A loop leucine, flanked by a threonine and a cysteine, lay at the centre of the site on this target, a zinc-finger protein from Geodermatophilus. The binder was an antibody Fv. All structures and binding outcomes described here are computational predictions, not experimental measurements.

Target sequence: MSAPTVAATVVAARSRAHGPTTALWHAVSLHRPTAEVDGACELTLCGSLARIDVDQPWPTPARDVCPACVVLTR

Starting Fv: VH: QVQLKESGPGLVAPSQSLSITCTVSGFSLSRYVMHWVRQPPGKGLEWLGVILMYDRKHYNSALMSRLSINRDNSKSQVFLKLNSLQTDDTAIYYCARQGLGDTIYFDYWGQGTLVTVSA VL: DIQMTQSPASLSASVGETVTITCRASENIRNLLAWYQHKQGKSPQLLVYNADTLYEGVPSRFSGSGSGTQFSLKINSLQPEDFGSYYCQHSYSLPLTFGGGTKLEIK

Folding the sequences together gives this model.
């Protein structure tokens, strides 16, 4: 058996409020340990840019969550 | 100007495989979630599947075992493959771009390509 | 899967009239609904998303309304270029599903 492939981790990231757009929690797929990327700005699964917060779980219980990321991570 | 264009084989025999290429321009494919939708003649639209950022994928369960979606961002292309074709796979096949508004809607579609599955 | 029931299946109307097309979801989809126009031989065109948000460039005679399970697309002052088919689509869950369509014919 070859070495196992590291499974991608889905983490939460916060987008920025901009004009009428509210900040939302998004999903990001990571292939590195979360401790190395906490606070980084990353491309979310839906294509937005958001800042990773390792303390926020995904799926998130928060109400202000990106609907596209919720649907696309089920 | 955003454009999507599907290119497919036209006529295919049953039991063979279908390959369709969606070529896009006017935007960076690496920034957008892409979907495939089909419409059988005289029928409604059917969602087939999606390829997300980081090449995560979801397929309509009705086709899941026969369907694959891939992309090549450097060529601005998205690919659909459907194996083990049946005559009821005859349809116009569309690629569609998901808008950036945090919900799922398709802001641009290709013109579609007709694929006929006939013995 | 969420079923989208669209009505009417077809309708005919004259230029200048106001028409309403409806779409019913089999379960609560909040406001996660889009409307498309599809003319034969053309790409589908987005009209409305999030139930009532008019897409950029779409004429203001188009409007969407509704939430939960009942949704409507209204076309005021119908124009000759409005003939074609109209589809609703939910985005509450996968698979995404479409209404059966409404064919609008201009008298």

Numbering runs sequentially along each chain. Antibody residues carry VH or VL, and unprefixed residues belong to the target.

In the starting design, the first lead, CDR-H2 surrounded that leucine, L45, with VH L52, VH M53, VH Y54 and VH R56. CDR-H1 touched L43 and C46. CDR-H3 and the light chain covered the helix from P67 to T73, and VH H58 hydrogen-bonded to the backbone of L72.

The first round introduced VH R31Q/D102P, and the design ranked far worse. VH R31 had rested on L43 and bonded to the G47 backbone, while VH D102 had touched L24 and C66 and shared a backbone hydrogen bond with A68. The variant could not be placed reliably. Proline lacks an amide hydrogen and may have disrupted the A68 bond, although neither substitution was tested alone.

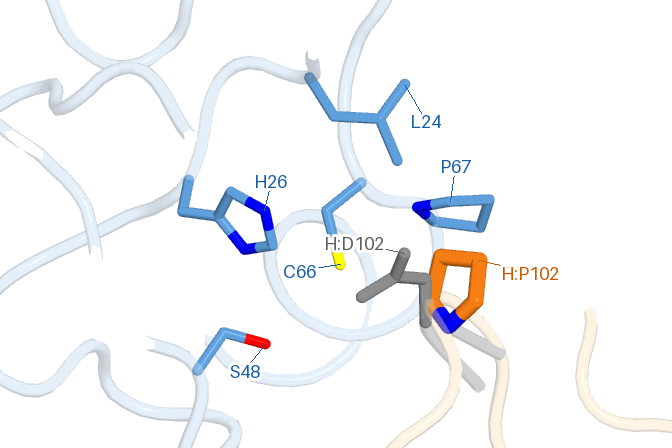
VH D102P laid onto the earlier pose near L24, H26 and C66, with the old side chain gray, the new one orange and target residues blue. In every panel, a dashed line is a polar contact in that particular model; the text goes by what most predictions agree on, which may be fewer bonds.

VH I104Y was predicted to bind far worse. The isoleucine had nestled against A68, V71 and L72, and no dependable binding mode emerged with tyrosine. A large ring with a polar tip probably suited this small nonpolar patch poorly.

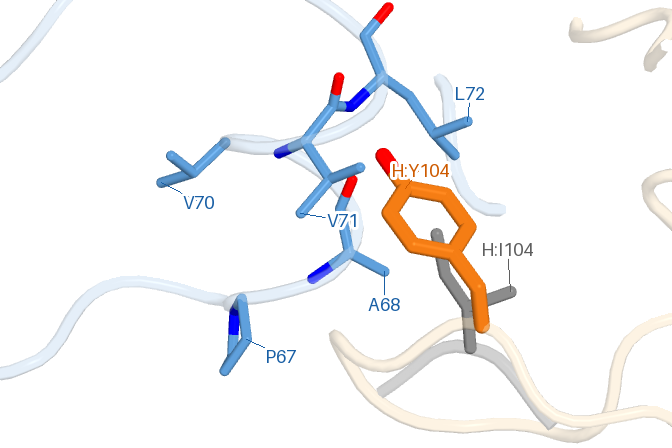
VH I104Y laid onto the earlier pose beside A68, V71 and L72.

For VH H58R/Q98K the predicted effect was positive, and this variant became the current lead. VH R58 kept the hydrogen bond to the L72 backbone and added one to that of R74. Arginine's long reach and multiple donors plausibly suited the carbonyls at the helix end. VH K98 only grazed C46 and A68, much as glutamine had, but the two contributions were not separated.

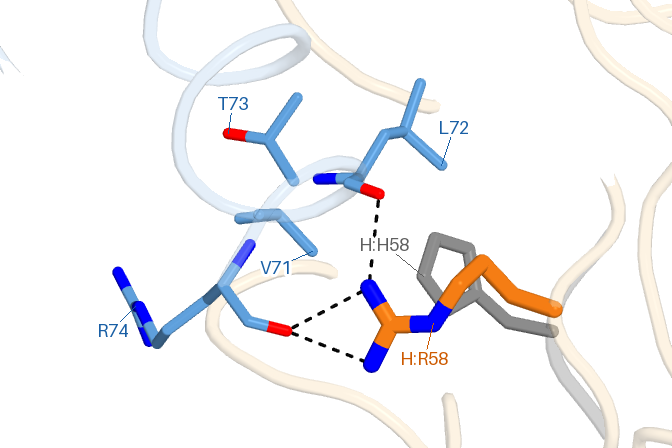
VH H58R beside L72, T73 and R74.

With VH I104M, the design ranked worse. Methionine still covered A68, V71 and L72, while contacts shifted in CDR-H2: VH M53 lost its backbone bond with L45 and VH Y54 gained a bond to E42. Together with the tyrosine result, this suggested that compact, branched isoleucine fitted the helix face better than a longer side chain.

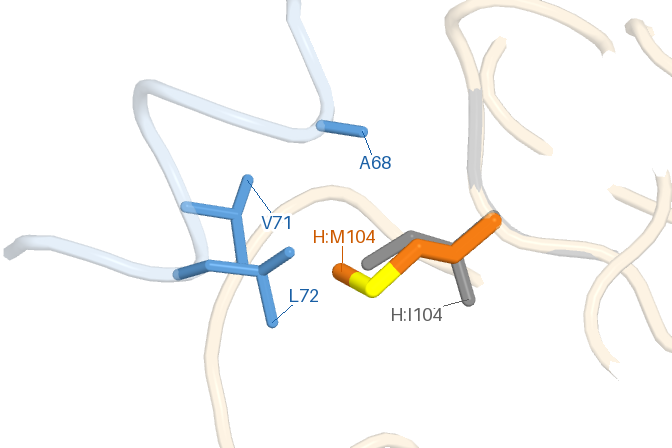
VH I104M against A68, V71 and L72.

The next round combined VH R31H/M53Y/T103P, with a strongly negative predicted effect. In the current lead these positions had contacted L43, the T44/L45/G47 stretch and P67, respectively. The variant's placement was uncertain, and the loss could not be assigned among changes in three different loops.

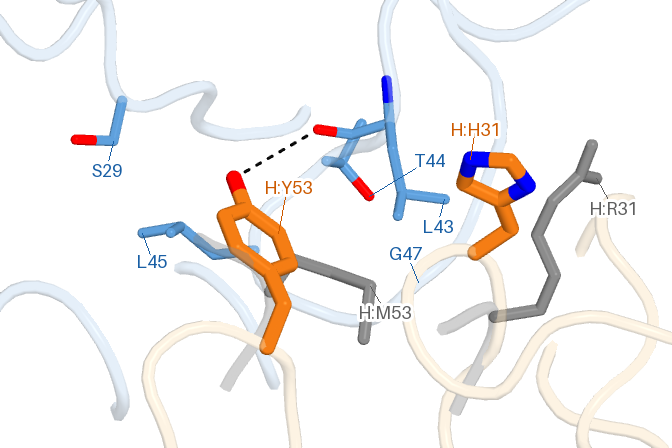
VH M53Y and VH R31H near L43, T44, L45 and G47.

VH M53P was predicted to bind better and was carried forward. Methionine had lain along T44, L45 and G47 with a backbone bond to L45, whereas proline gave up that bond and sat against L43 and L45. VH Y54 exchanged its bond to the L43 backbone for one to E42, VH K98 gained a bond to the C46 backbone, and VH R31 left L43. The small, rigid ring may have settled CDR-H2 into a shape that favored the new bonds.

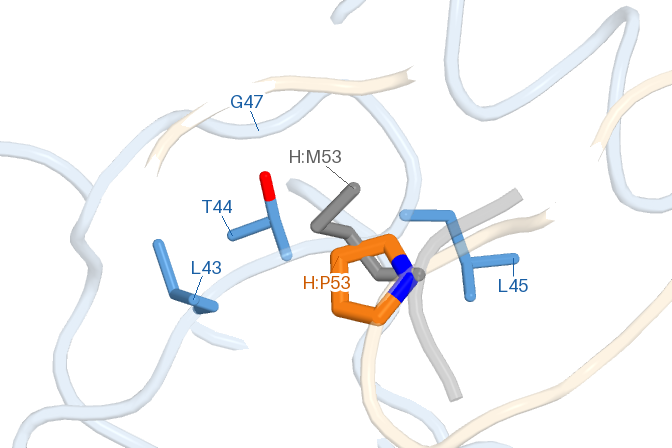
VH M53P beside L43, T44, L45 and G47.

The pair VH L52F/D102E ranked far worse. VH F52 still met L45 and L72, and VH E102 preserved the aspartate's contacts with L24, C66 and A68. Nearby, VH P53 lost L45 and VH Y54 lost S29, although VH V50 reached L72. Either larger side chain could have crowded the interface, but the contacts hardly explained so large a drop.

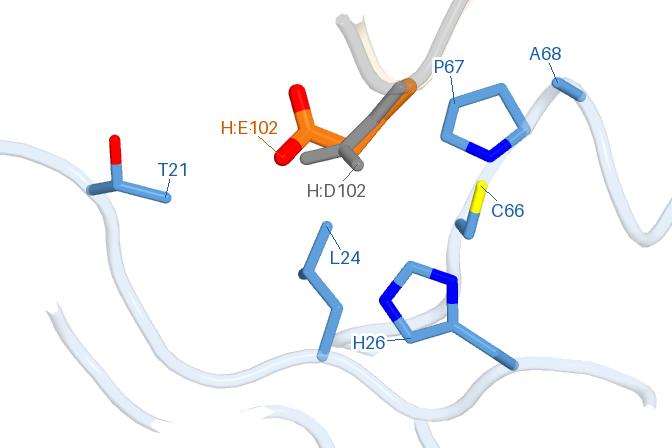
VH D102E near L24, C66 and A68.

The predicted effect of VH R56F was negative. Phenylalanine lay against L45, as arginine had, without finding another partner. VH R31 and VH V50 picked up contacts, but VH P53 left L45 and VH Y54 lost its bond to E42. In this setting, the ring apparently disturbed its neighbors for little return.

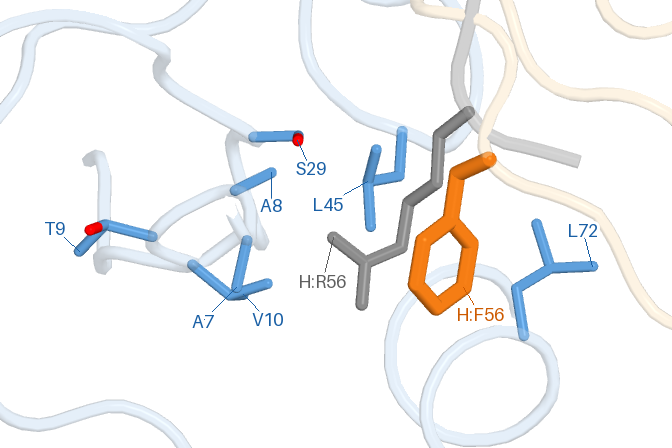
VH R56F with V10, S29, L45 and L72.

VL S93R left the ranking essentially unchanged and was not retained. Serine had only brushed V71, and arginine made similarly glancing contact with V71 and R74, consistent with a position at the rim of the interface.

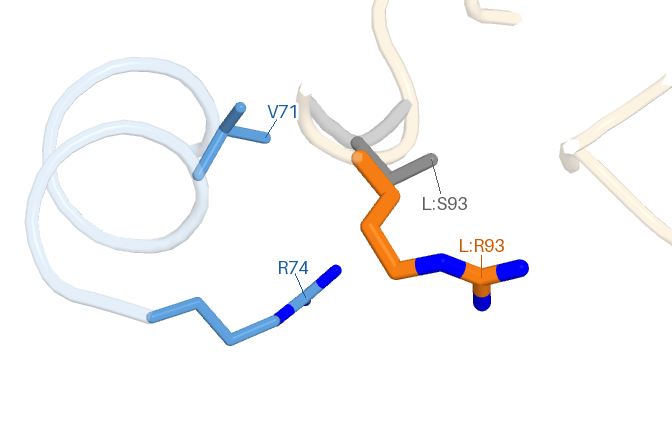
VL S93R near V71 and R74.

VH Y32R/L52M/R56F ranked better and became the current lead. VH M52 kept the leucine's contacts with L45 and L72, and VH position 32 had no lasting target contact before or after. VH F56 now spanned V10, S29 and L45, and the bond from VH Y54 to E42 survived. VH R31 regained L43, while VH P53 lost L45 and VH Y54 lost S29. Because VH R56F alone had ranked worse, context evidently mattered. Flexible methionine may have let the ring settle, although a role for VH R32 could not be excluded.

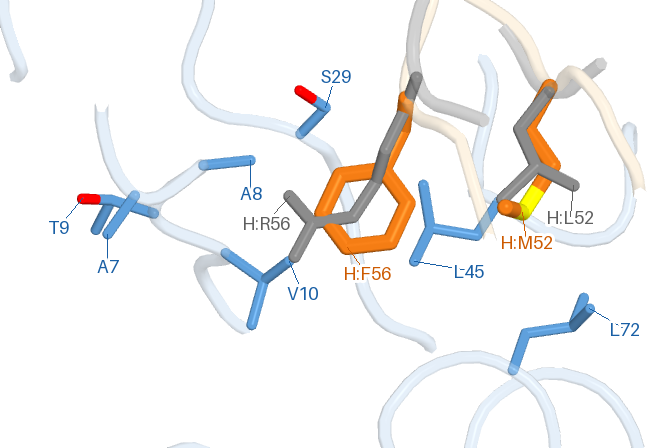
VH R56F and VH L52M with V10, S29, L45 and L72.

After VH R58F, the design was predicted to bind far worse. The hydrogen bonds to the L72 and R74 backbones disappeared, leaving the ring against M1, and VL Y92 also lost its backbone bond to R74. Phenylalanine's side chain cannot donate hydrogen bonds, so this single substitution supported a need for a donor here.

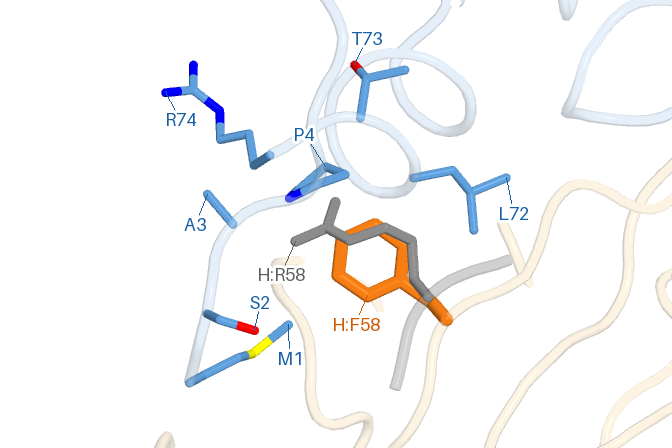
VH R58F with M1, L72, T73 and R74.

The predicted effect of VL S93N was neutral, and serine stayed. Asparagine skimmed V71 and R74 just as serine did, again suggesting that little depended on this side chain.

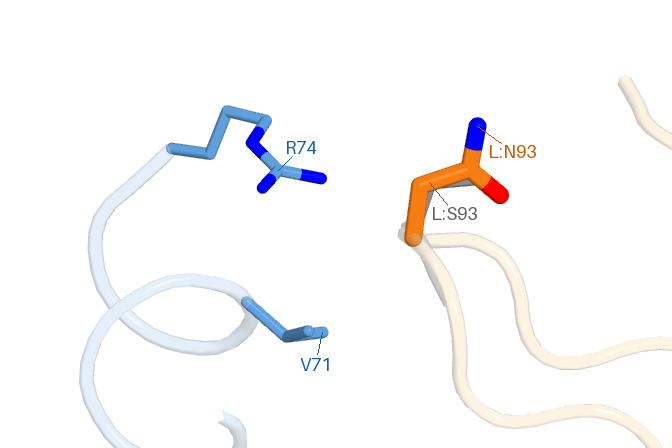
VL S93N near V71 and R74.

Combining VH K98V with VL S91G gave a design that ranked far worse. The lysine had touched C46 and bonded to its backbone, whereas the serine had been only marginally in reach of V71. Modelling produced no trustworthy complex. Valine's inability to supply the C46 bond was a likely cause, but glycine could also have loosened CDR-L3.

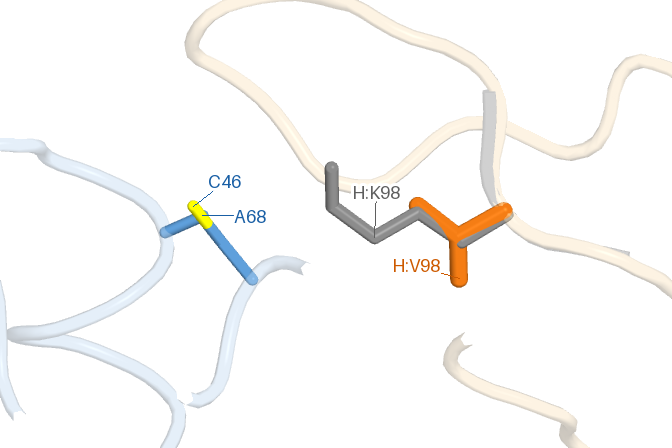
VH K98V laid onto the earlier pose near C46 and A68.

VH R31E was predicted to bind about as well as the current lead and was not adopted. Glutamate rested on L43 as arginine had, and VH P53 regained L45. Tolerance of the reversed charge suggested that this contact relied on the side chain's aliphatic portion.

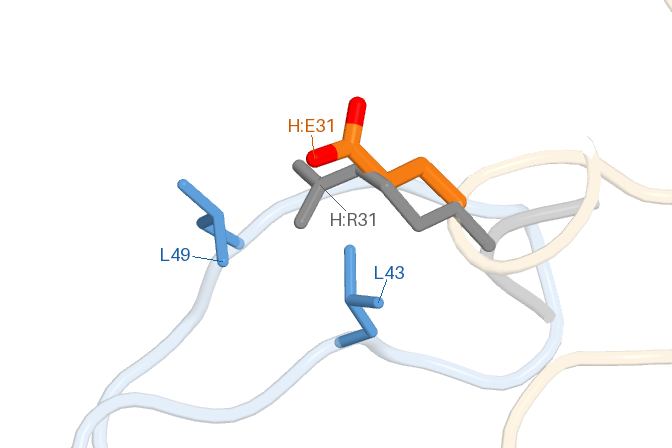
VH R31E near L43 and L49.

For VL R30V/L94W, the predicted effect was strongly negative. VL V30 lost the arginine's faint contact with P67. Where leucine had touched only V71, VL W94 spread over V71, L72 and R74 and bonded to the V71 backbone, while VH R58 switched a bond from L72 to T73. The bulky indole may have displaced that arginine, though its effect was not isolated. A wider footprint did not mean better predicted binding.

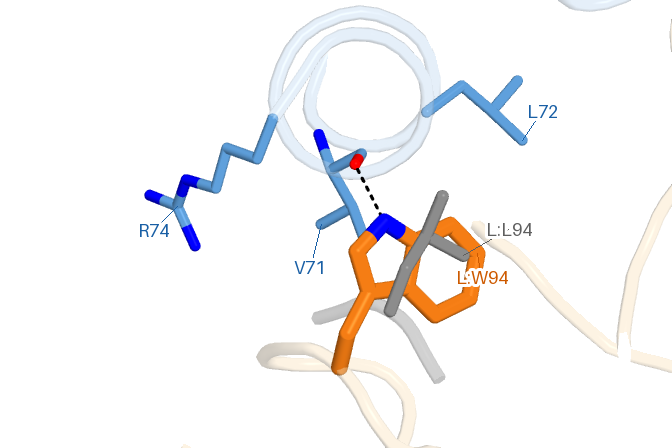
VL L94W against V71, L72 and R74.

The best design overall carried VH Y32R/L52M/M53P/R56F/H58R/Q98K with an unchanged light chain. It ranked far better than the start, and its interface was predicted with confidence.

Final Fv: VH: QVQLKESGPGLVAPSQSLSITCTVSGFSLSRRVMHWVRQPPGKGLEWLGVIMPYDFKRYNSALMSRLSINRDNSKSQVFLKLNSLQTDDTAIYYCARKGLGDTIYFDYWGQGTLVTVSA VL: DIQMTQSPASLSASVGETVTITCRASENIRNLLAWYQHKQGKSPQLLVYNADTLYEGVPSRFSGSGSGTQFSLKINSLQPEDFGSYYCQHSYSLPLTFGGGTKLEIK

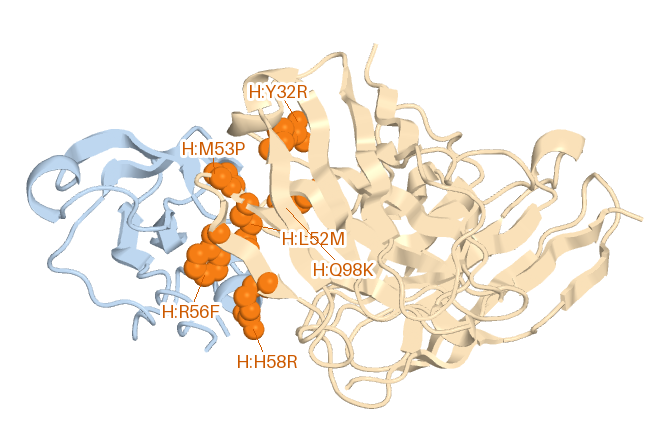
The final complex, with the target pale blue, the Fv pale orange and side chains that differ from the start shown as orange spheres.

Overall, the predictions favored close nonpolar packing bordered by hydrogen bonds. Around L43 and L45, they favored proline at VH 53, with phenylalanine at VH 56 succeeding only alongside VH M52 and VH R32. The helix face of A68, V71 and L72 was best served by compact isoleucine at VH 104. Long donors suited the exposed backbone: arginine at VH 58 for L72 and R74, and probably lysine at VH 98 for C46. The best design also kept VH Y54 bonded to E42, VH D102 to A68, VH T103 against P67 and VL L94 against V71. VH 31 and VL 93 tolerated changes of charge without gain. The predictions argued against longer or aromatic side chains at VH 104 and against losing the donor at VH 58. Less certainly, because these came in combinations, they disfavored bulky rings at VH 52, VH 53 and VL 94, and proline at VH 102 or VH 103.